The target is phosphoribosyl-ATP pyrophosphatase from Chloroflexota.

Target sequence: MRDILDELGEVIETRKRCPTPGSYTARLLANGDEILKKVGEEAVEVILAGKGQSDQRVIEEAADLLYHLLVLLAYRGLSLDDVRAELARRRH

Starting minibinder: MSELERVRERAERLKDKYLAKVIELMRRGSSIDKIVFIAQKYAVLHNALEAGVSDVEELKRIIENVPNMTNEEASRLQQYYSAKRPRRYIQ

Predicted complex (target, then binder):
Amino acid sequence: MRDILDELGEVIETRKRCPTPGSYTARLLANGDEILKKVGEEAVEVILAGKGQSDQRVIEEAADLLYHLLVLLAYRGLSLDDVRAELARRRH
Amino acid sequence: MSELERVRERAERLKDKYLAKVIELMRRGSSIDKIVFIAQKYAVLHNALEAGVSDVEELKRIIENVPNMTNEEASRLQQYYSAKRPRRYIQ
């Protein structure tokens, strides 16, 4: 069973290959600087949620950060599997 | 350029100034409380812009008040606007 992050990665790759007009993902993939800015912005929102907001807010902002990280990976021709491999390497 | 567009650009520039300050504080190893205080000022502006605030006077008031907001005021206001942000559905 594939998890939602792998499914989301496939959706993002589809938008990279076949940009849909009006798609937020397609707009991000058209402008790498915007992706980088969004990663920083959502990371700040995670900090705020973690310090003083509800568990649900932490979950929401973590999901937003994860999504933008997946877009960055796809923009660079990378995937979540590349990140998994790096993390597996570090377990030793 | 409309007045709303000019005021939104002002808010965007102030937001970017606070974001840069948050990043600098993190790099210097500042306390989390100091980082969060500045980050909340950033978030008031960011969340208001993302919520699509279109009332020129409301946005001007935010721009004018953010520099002098207390920690409690900024925390409350950034959460208020965060709750108004539209959800992004991935398609």

All structures and binding effects described here are computed estimates that experiments have yet to confirm.

Round 1: What do V36M and Q40M, both in the binder's second helix, do to the starting design?

Prediction: Computed binding holds steady, so the starting design remains the parent, the best design so far and the one mutated next. Both methionines keep the old contacts with target Leu48, and Met36 touches target Ile47 as well as Lys51. Elsewhere, binder Asp33 loses its salt bridge to Lys51, which may offset any gain.

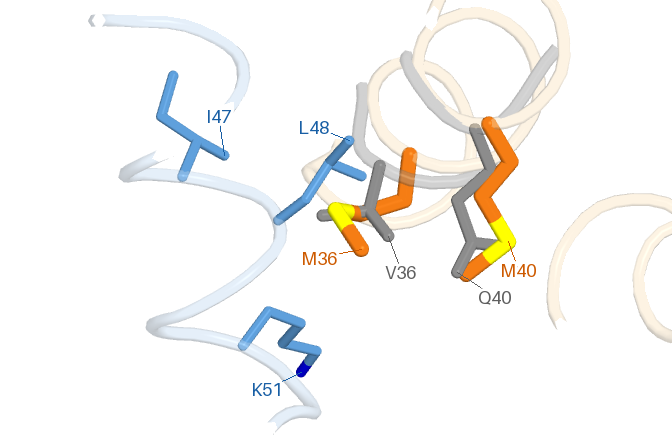
V36M and Q40M, with old side chains in gray, new ones in orange, and target Ile47, Leu48 and Lys51 in blue. Dashes in these pictures mark polar contacts in a single prediction; the text follows the consensus of the predictions, so the two can differ.

Round 2: How does I90F, in the binder's C-terminal loop, fare?

Prediction: Computed binding goes up sharply, and this variant becomes the parent. Ile90 lies against target Leu8 and Val11, whereas Phe90 meets Ile4, Glu7 and Leu8. The broad aromatic ring probably covers this largely hydrophobic helical patch better. Binder Gln78 also gains hydrogen bonds to target Glu45 and Gln53.

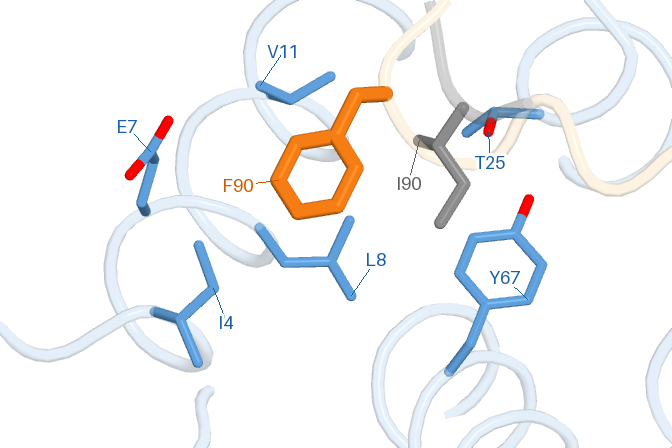
I90F among target Ile4, Glu7, Leu8 and Val11.

Round 3: What follows from I32L and E50D in the second helix?

Prediction: The variant is about level by the score, and the parent stays. Leu32 rests on target Lys51 as isoleucine does. Asp50 preserves the salt bridge to target Lys38, though its negative charge sits near target Glu42.

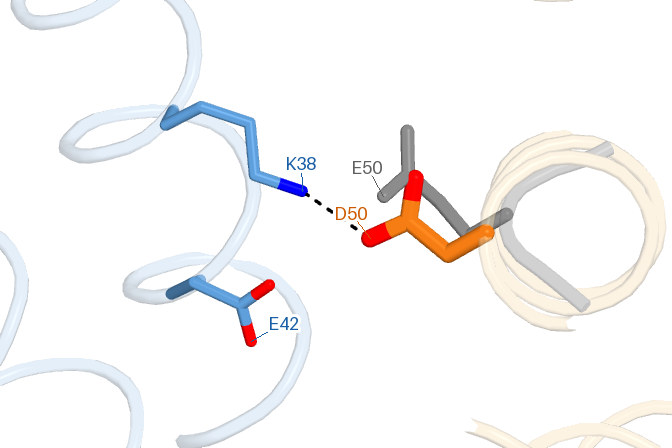
E50D beside target Lys38 and Glu42.

Round 4: What happens with Q78Y in the fourth helix and Q91K at the C-terminus?

Prediction: Computed binding goes down, and neither is kept. Tyr78 retains the hydrogen bonds to target Glu45 and Gln53, adds one to Arg57 and touches Leu48, but binder Gln79 and Ser82 lose their hold on Arg57. Lys91 keeps the backbone hydrogen bonds to target Arg15 and Ser23. The ring may displace its neighbors, although either mutation could be responsible.

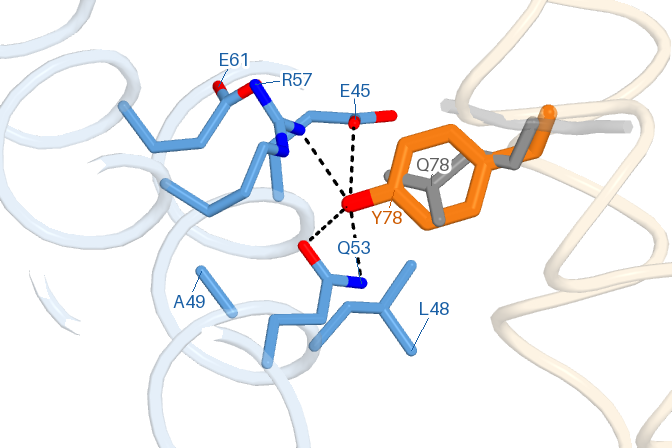
Q78Y with target Glu45, Leu48, Gln53 and Arg57.

Round 5: How does A39G, in the second helix, compare with the parent?

Prediction: Computed binding is essentially unchanged, so the parent is retained. Ala39 sits against target Leu48, which glycine only grazes. That methyl group appears to contribute little.

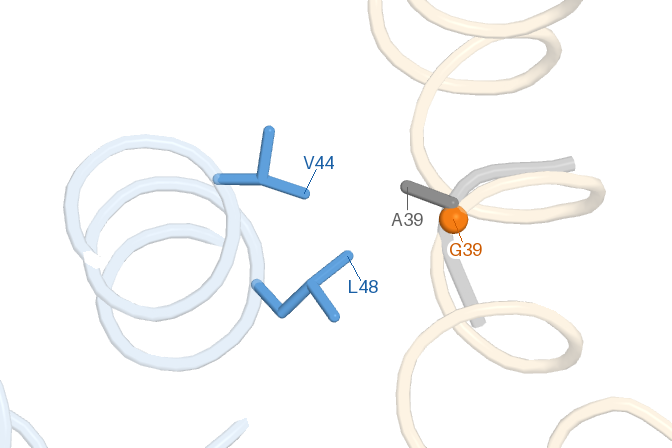
A39G near target Val44 and Leu48.

Round 6: What is the effect of A39S with A43N, one helical turn apart?

Prediction: The pair is far inferior by the score and is dropped. In the parent, Ala39 contacts target Leu48, while Ala43 just brushes Glu45 and Leu48. The variant cannot be placed reliably on the target, so its contacts are unknown. Larger, polar groups may fit poorly where the helices run close together.

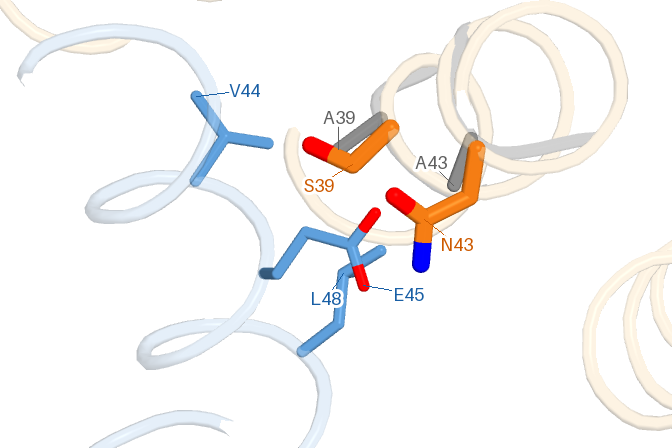
A39S and A43N with target Val44, Glu45 and Leu48.

Round 7: What does I32L do by itself?

Prediction: It makes no real difference to computed binding, and the parent stands. Isoleucine and leucine, alike in size and hydrophobicity, both lean on target Lys51.

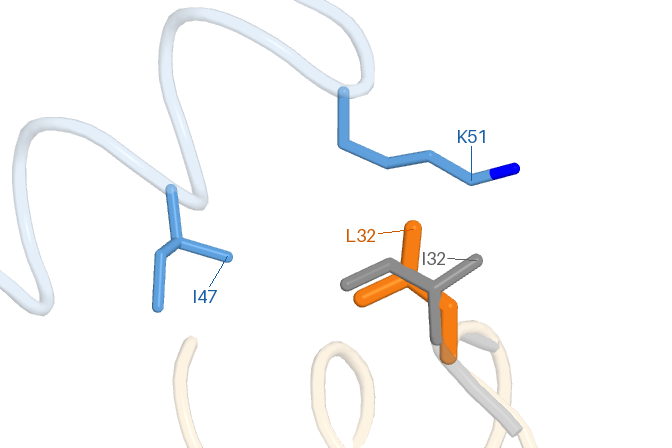
I32L next to target Ile47 and Lys51.

Round 8: Where does Y89R, in the C-terminal loop, leave the design?

Prediction: It is inferior by the score, so tyrosine stays. Tyr89 nestles among target Tyr24, Asp64, Tyr67 and His68 and hydrogen-bonds to Asp64. Arg89 finds no stable partner, even though its charge complements Asp64, which suggests that this aromatic-rich site prefers a ring.

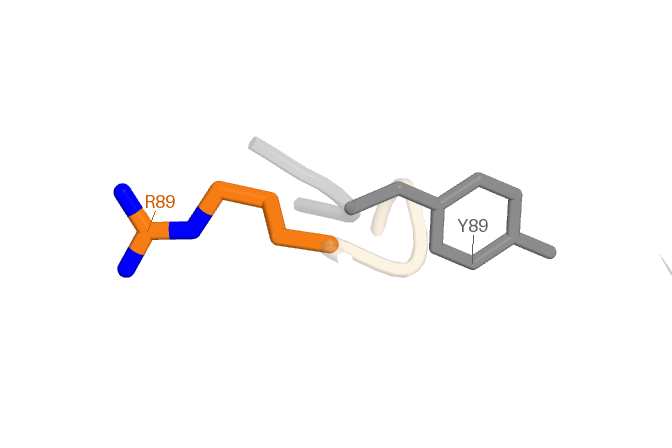
Y89R, with the old binder laid onto the new pose and no target residue close enough to draw.

Round 9: What comes of V36L in the second helix together with Q91L at the C-terminus?

Prediction: Computed binding goes down steeply, and both are discarded. Leu36 adds target Ile47 to valine's contacts with Leu48 and Lys51, and Leu91 keeps the backbone hydrogen bonds, so the local contacts do not explain the drop. Elsewhere, binder Asp33 loses its salt bridge and Gln78 its hydrogen bonds, which may contribute.

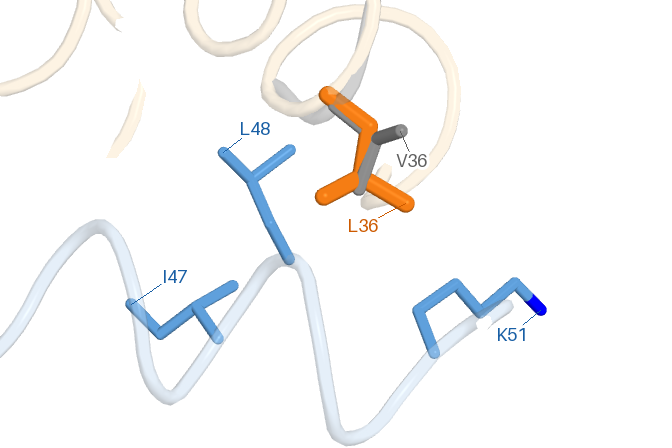
V36L facing target Ile47, Leu48 and Lys51.

Round 10: How does the design respond to I32M in the second helix and F90M in the C-terminal loop?

Prediction: By the score it is far inferior, and the parent is unchanged. Met32 only skims target Ile47 and Lys51, while Met90 keeps target Glu7 and Leu8 but loses Ile4. The polar links from binder Asp33 and Gln78 also disappear. Losing the ring is a plausible cause given round 2, but the two mutations are not separated.

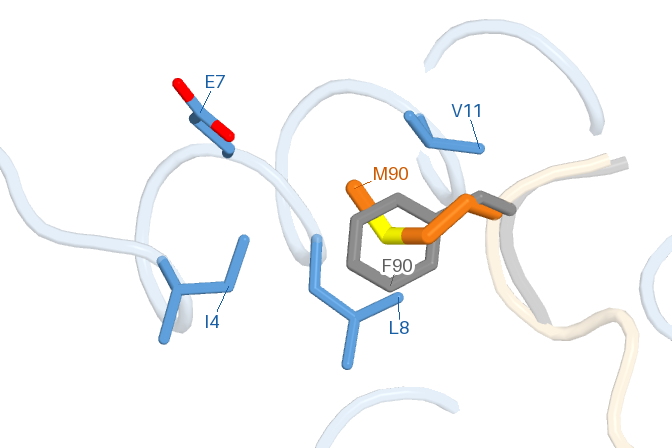
F90M alongside target Ile4, Glu7, Leu8 and Val11.

Round 11: What about I32V and V36K, both in the second helix?

Prediction: Computed binding stays about the same, and neither is adopted. Val32 still touches target Lys51. Lys36 keeps valine's contacts with target Leu48 and Lys51, presumably through its hydrocarbon stem, and adds a hydrogen bond to the Lys51 backbone.

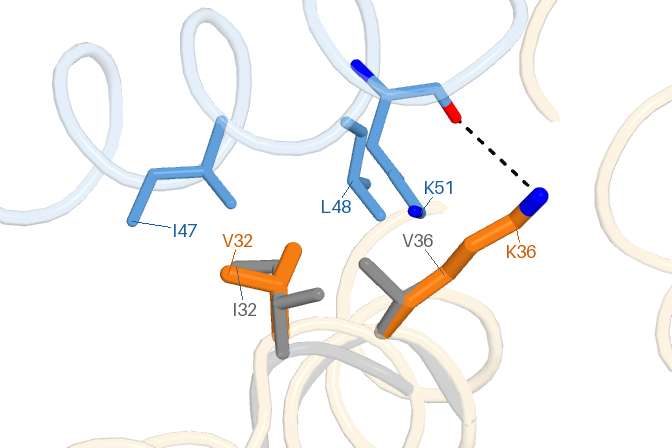
I32V and V36K near target Ile47, Leu48 and Lys51.

Round 12: What does Y42M, in the second helix, do?

Prediction: This variant is superior by the score and takes over as parent. Met42 lies against target Glu41 and Val44, as tyrosine does. Around it, binder Lys15 gains packing and His46 a hydrogen bond with Glu41, and binder Glu12 regains a salt bridge to target Lys37. The slimmer, flexible side chain may let these neighbors settle closer.

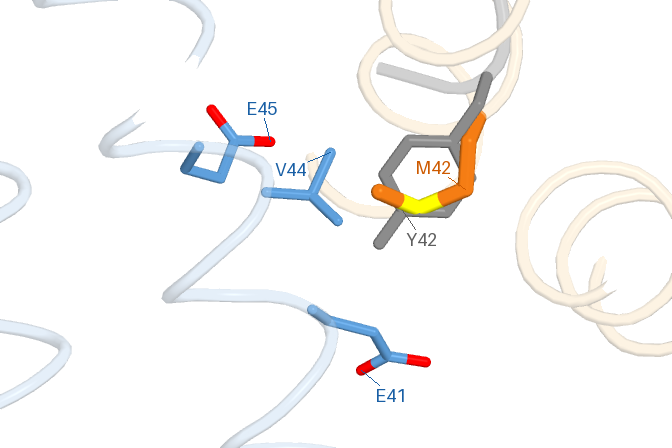
Y42M with target Glu41, Val44 and Glu45.

Round 13: How do N47L in the second helix and R85K in the C-terminal loop fare together?

Prediction: Computed binding goes down, so the pair is left behind. Leu47 touches target Glu45 but cannot make the hydrogen bond that Asn47 does. Lys85 keeps arginine's salt bridge to target Glu42 and adds one to Asp64. Depriving a carboxylate of a polar partner may be the cost, though neither mutation is tested alone.

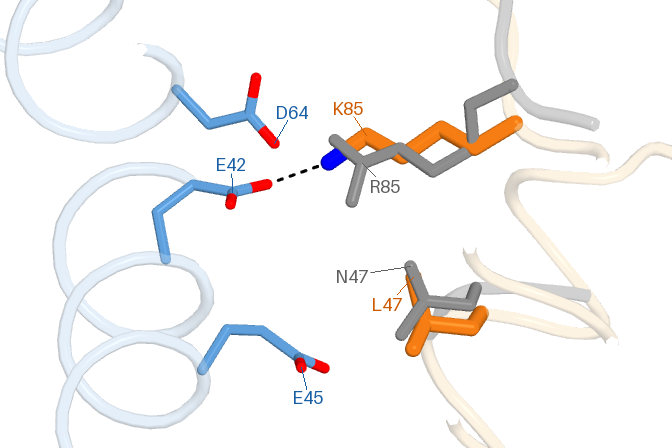
N47L and R85K beside target Glu42, Glu45 and Asp64.

Round 14: What results from pairing I32L with H46Y in the second helix?

Prediction: Computed binding goes up, and both pass into the new parent. Leu32 maintains the contact with target Lys51. His46 touches target Glu41 and Glu45 and hydrogen-bonds to Glu41 and Glu42, whereas Tyr46 spreads across Lys38, Glu41, Glu42 and Glu45, keeping the bond to Glu42. Since I32L alone is neutral in an earlier parent, the larger ring probably supplies the gain.

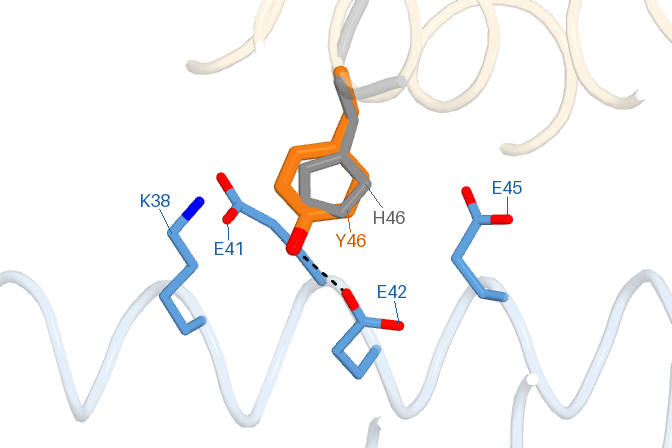
H46Y against target Lys38, Glu41, Glu42 and Glu45.

Round 15: What is the effect of Y89A in the C-terminal loop?

Prediction: The variant is far inferior by the score and is set aside. Ala89 makes no lasting contact, giving up tyrosine's packing with target Tyr24, Asp64, Tyr67 and His68 and its hydrogen bond to Asp64. As with arginine, vacating this site appears costly.

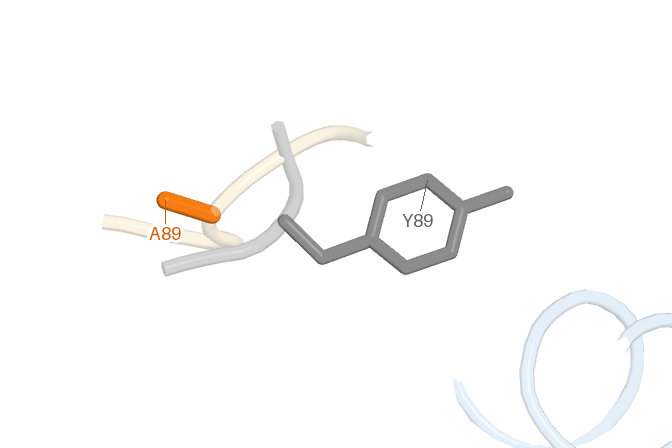
Y89A, with the old binder overlaid on the new pose and no target residue near enough to show.

Round 16: How does A43H, in the second helix, compare with the parent?

Prediction: Computed binding goes down a long way, and alanine is kept. Where Ala43 hardly reaches the target, His43 presses on target Val44, Glu45 and Leu48 and hydrogen-bonds to Glu45 and the Glu41 backbone. However, binder Tyr46 loses contact with Glu45, and binder Gln78 loses its bonds to Glu45 and Gln53. The added bulk seems to disrupt more than it contributes.

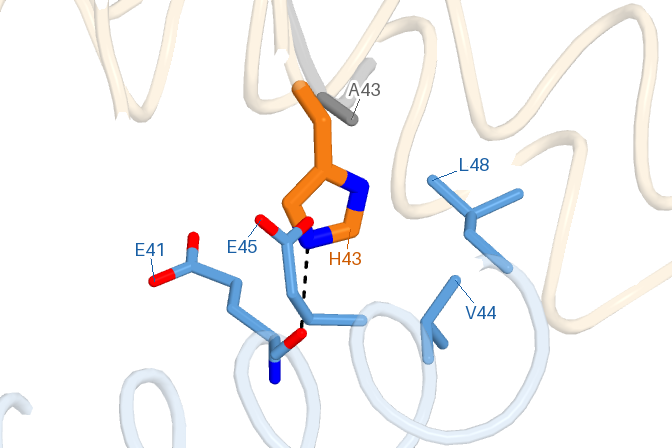
A43H among target Glu41, Val44, Glu45 and Leu48.

The best design overall comes from round 14 and carries I32L, Y42M, H46Y and I90F. It is far superior to the start by the score, and its interface is modelled with confidence.

Final sequence: MSELERVRERAERLKDKYLAKVIELMRRGSSLDKIVFIAQKMAVLYNALEAGVSDVEELKRIIENVPNMTNEEASRLQQYYSAKRPRRYFQ

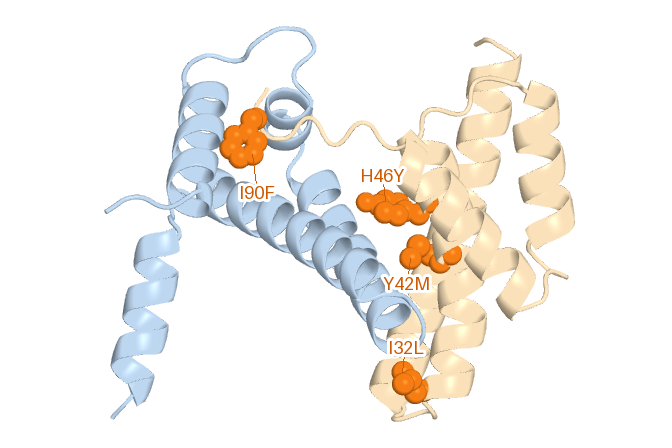
The final complex, with the target in pale blue, the binder in pale orange and side chains that differ from the start as orange spheres.

Against this target, the predictions favor a pair of aromatic anchors in the binder's C-terminal loop: Tyr89 at the site formed by target Tyr24, Asp64, Tyr67 and His68, and Phe90 on target Ile4, Glu7 and Leu8. Along the binder's second helix, they favor a flexible methionine at position 42 against target Glu41 and Val44, probably a tyrosine at 46 across the charged surface from Lys38 to Glu45, and a small alanine at 43. Binder Asn47 and Gln78 seem worth keeping as polar partners for target Glu45, as does the terminal Gln91, though that evidence comes only from paired mutations.

Binder positions 32, 36, 39, 40 and 50 each accept some substitutions with little predicted change. The changes to avoid are removing the loop's rings, enlarging position 43, and adding contacts at the expense of the surrounding hydrogen bonds, since a side chain that touches more of the target can still lower computed binding.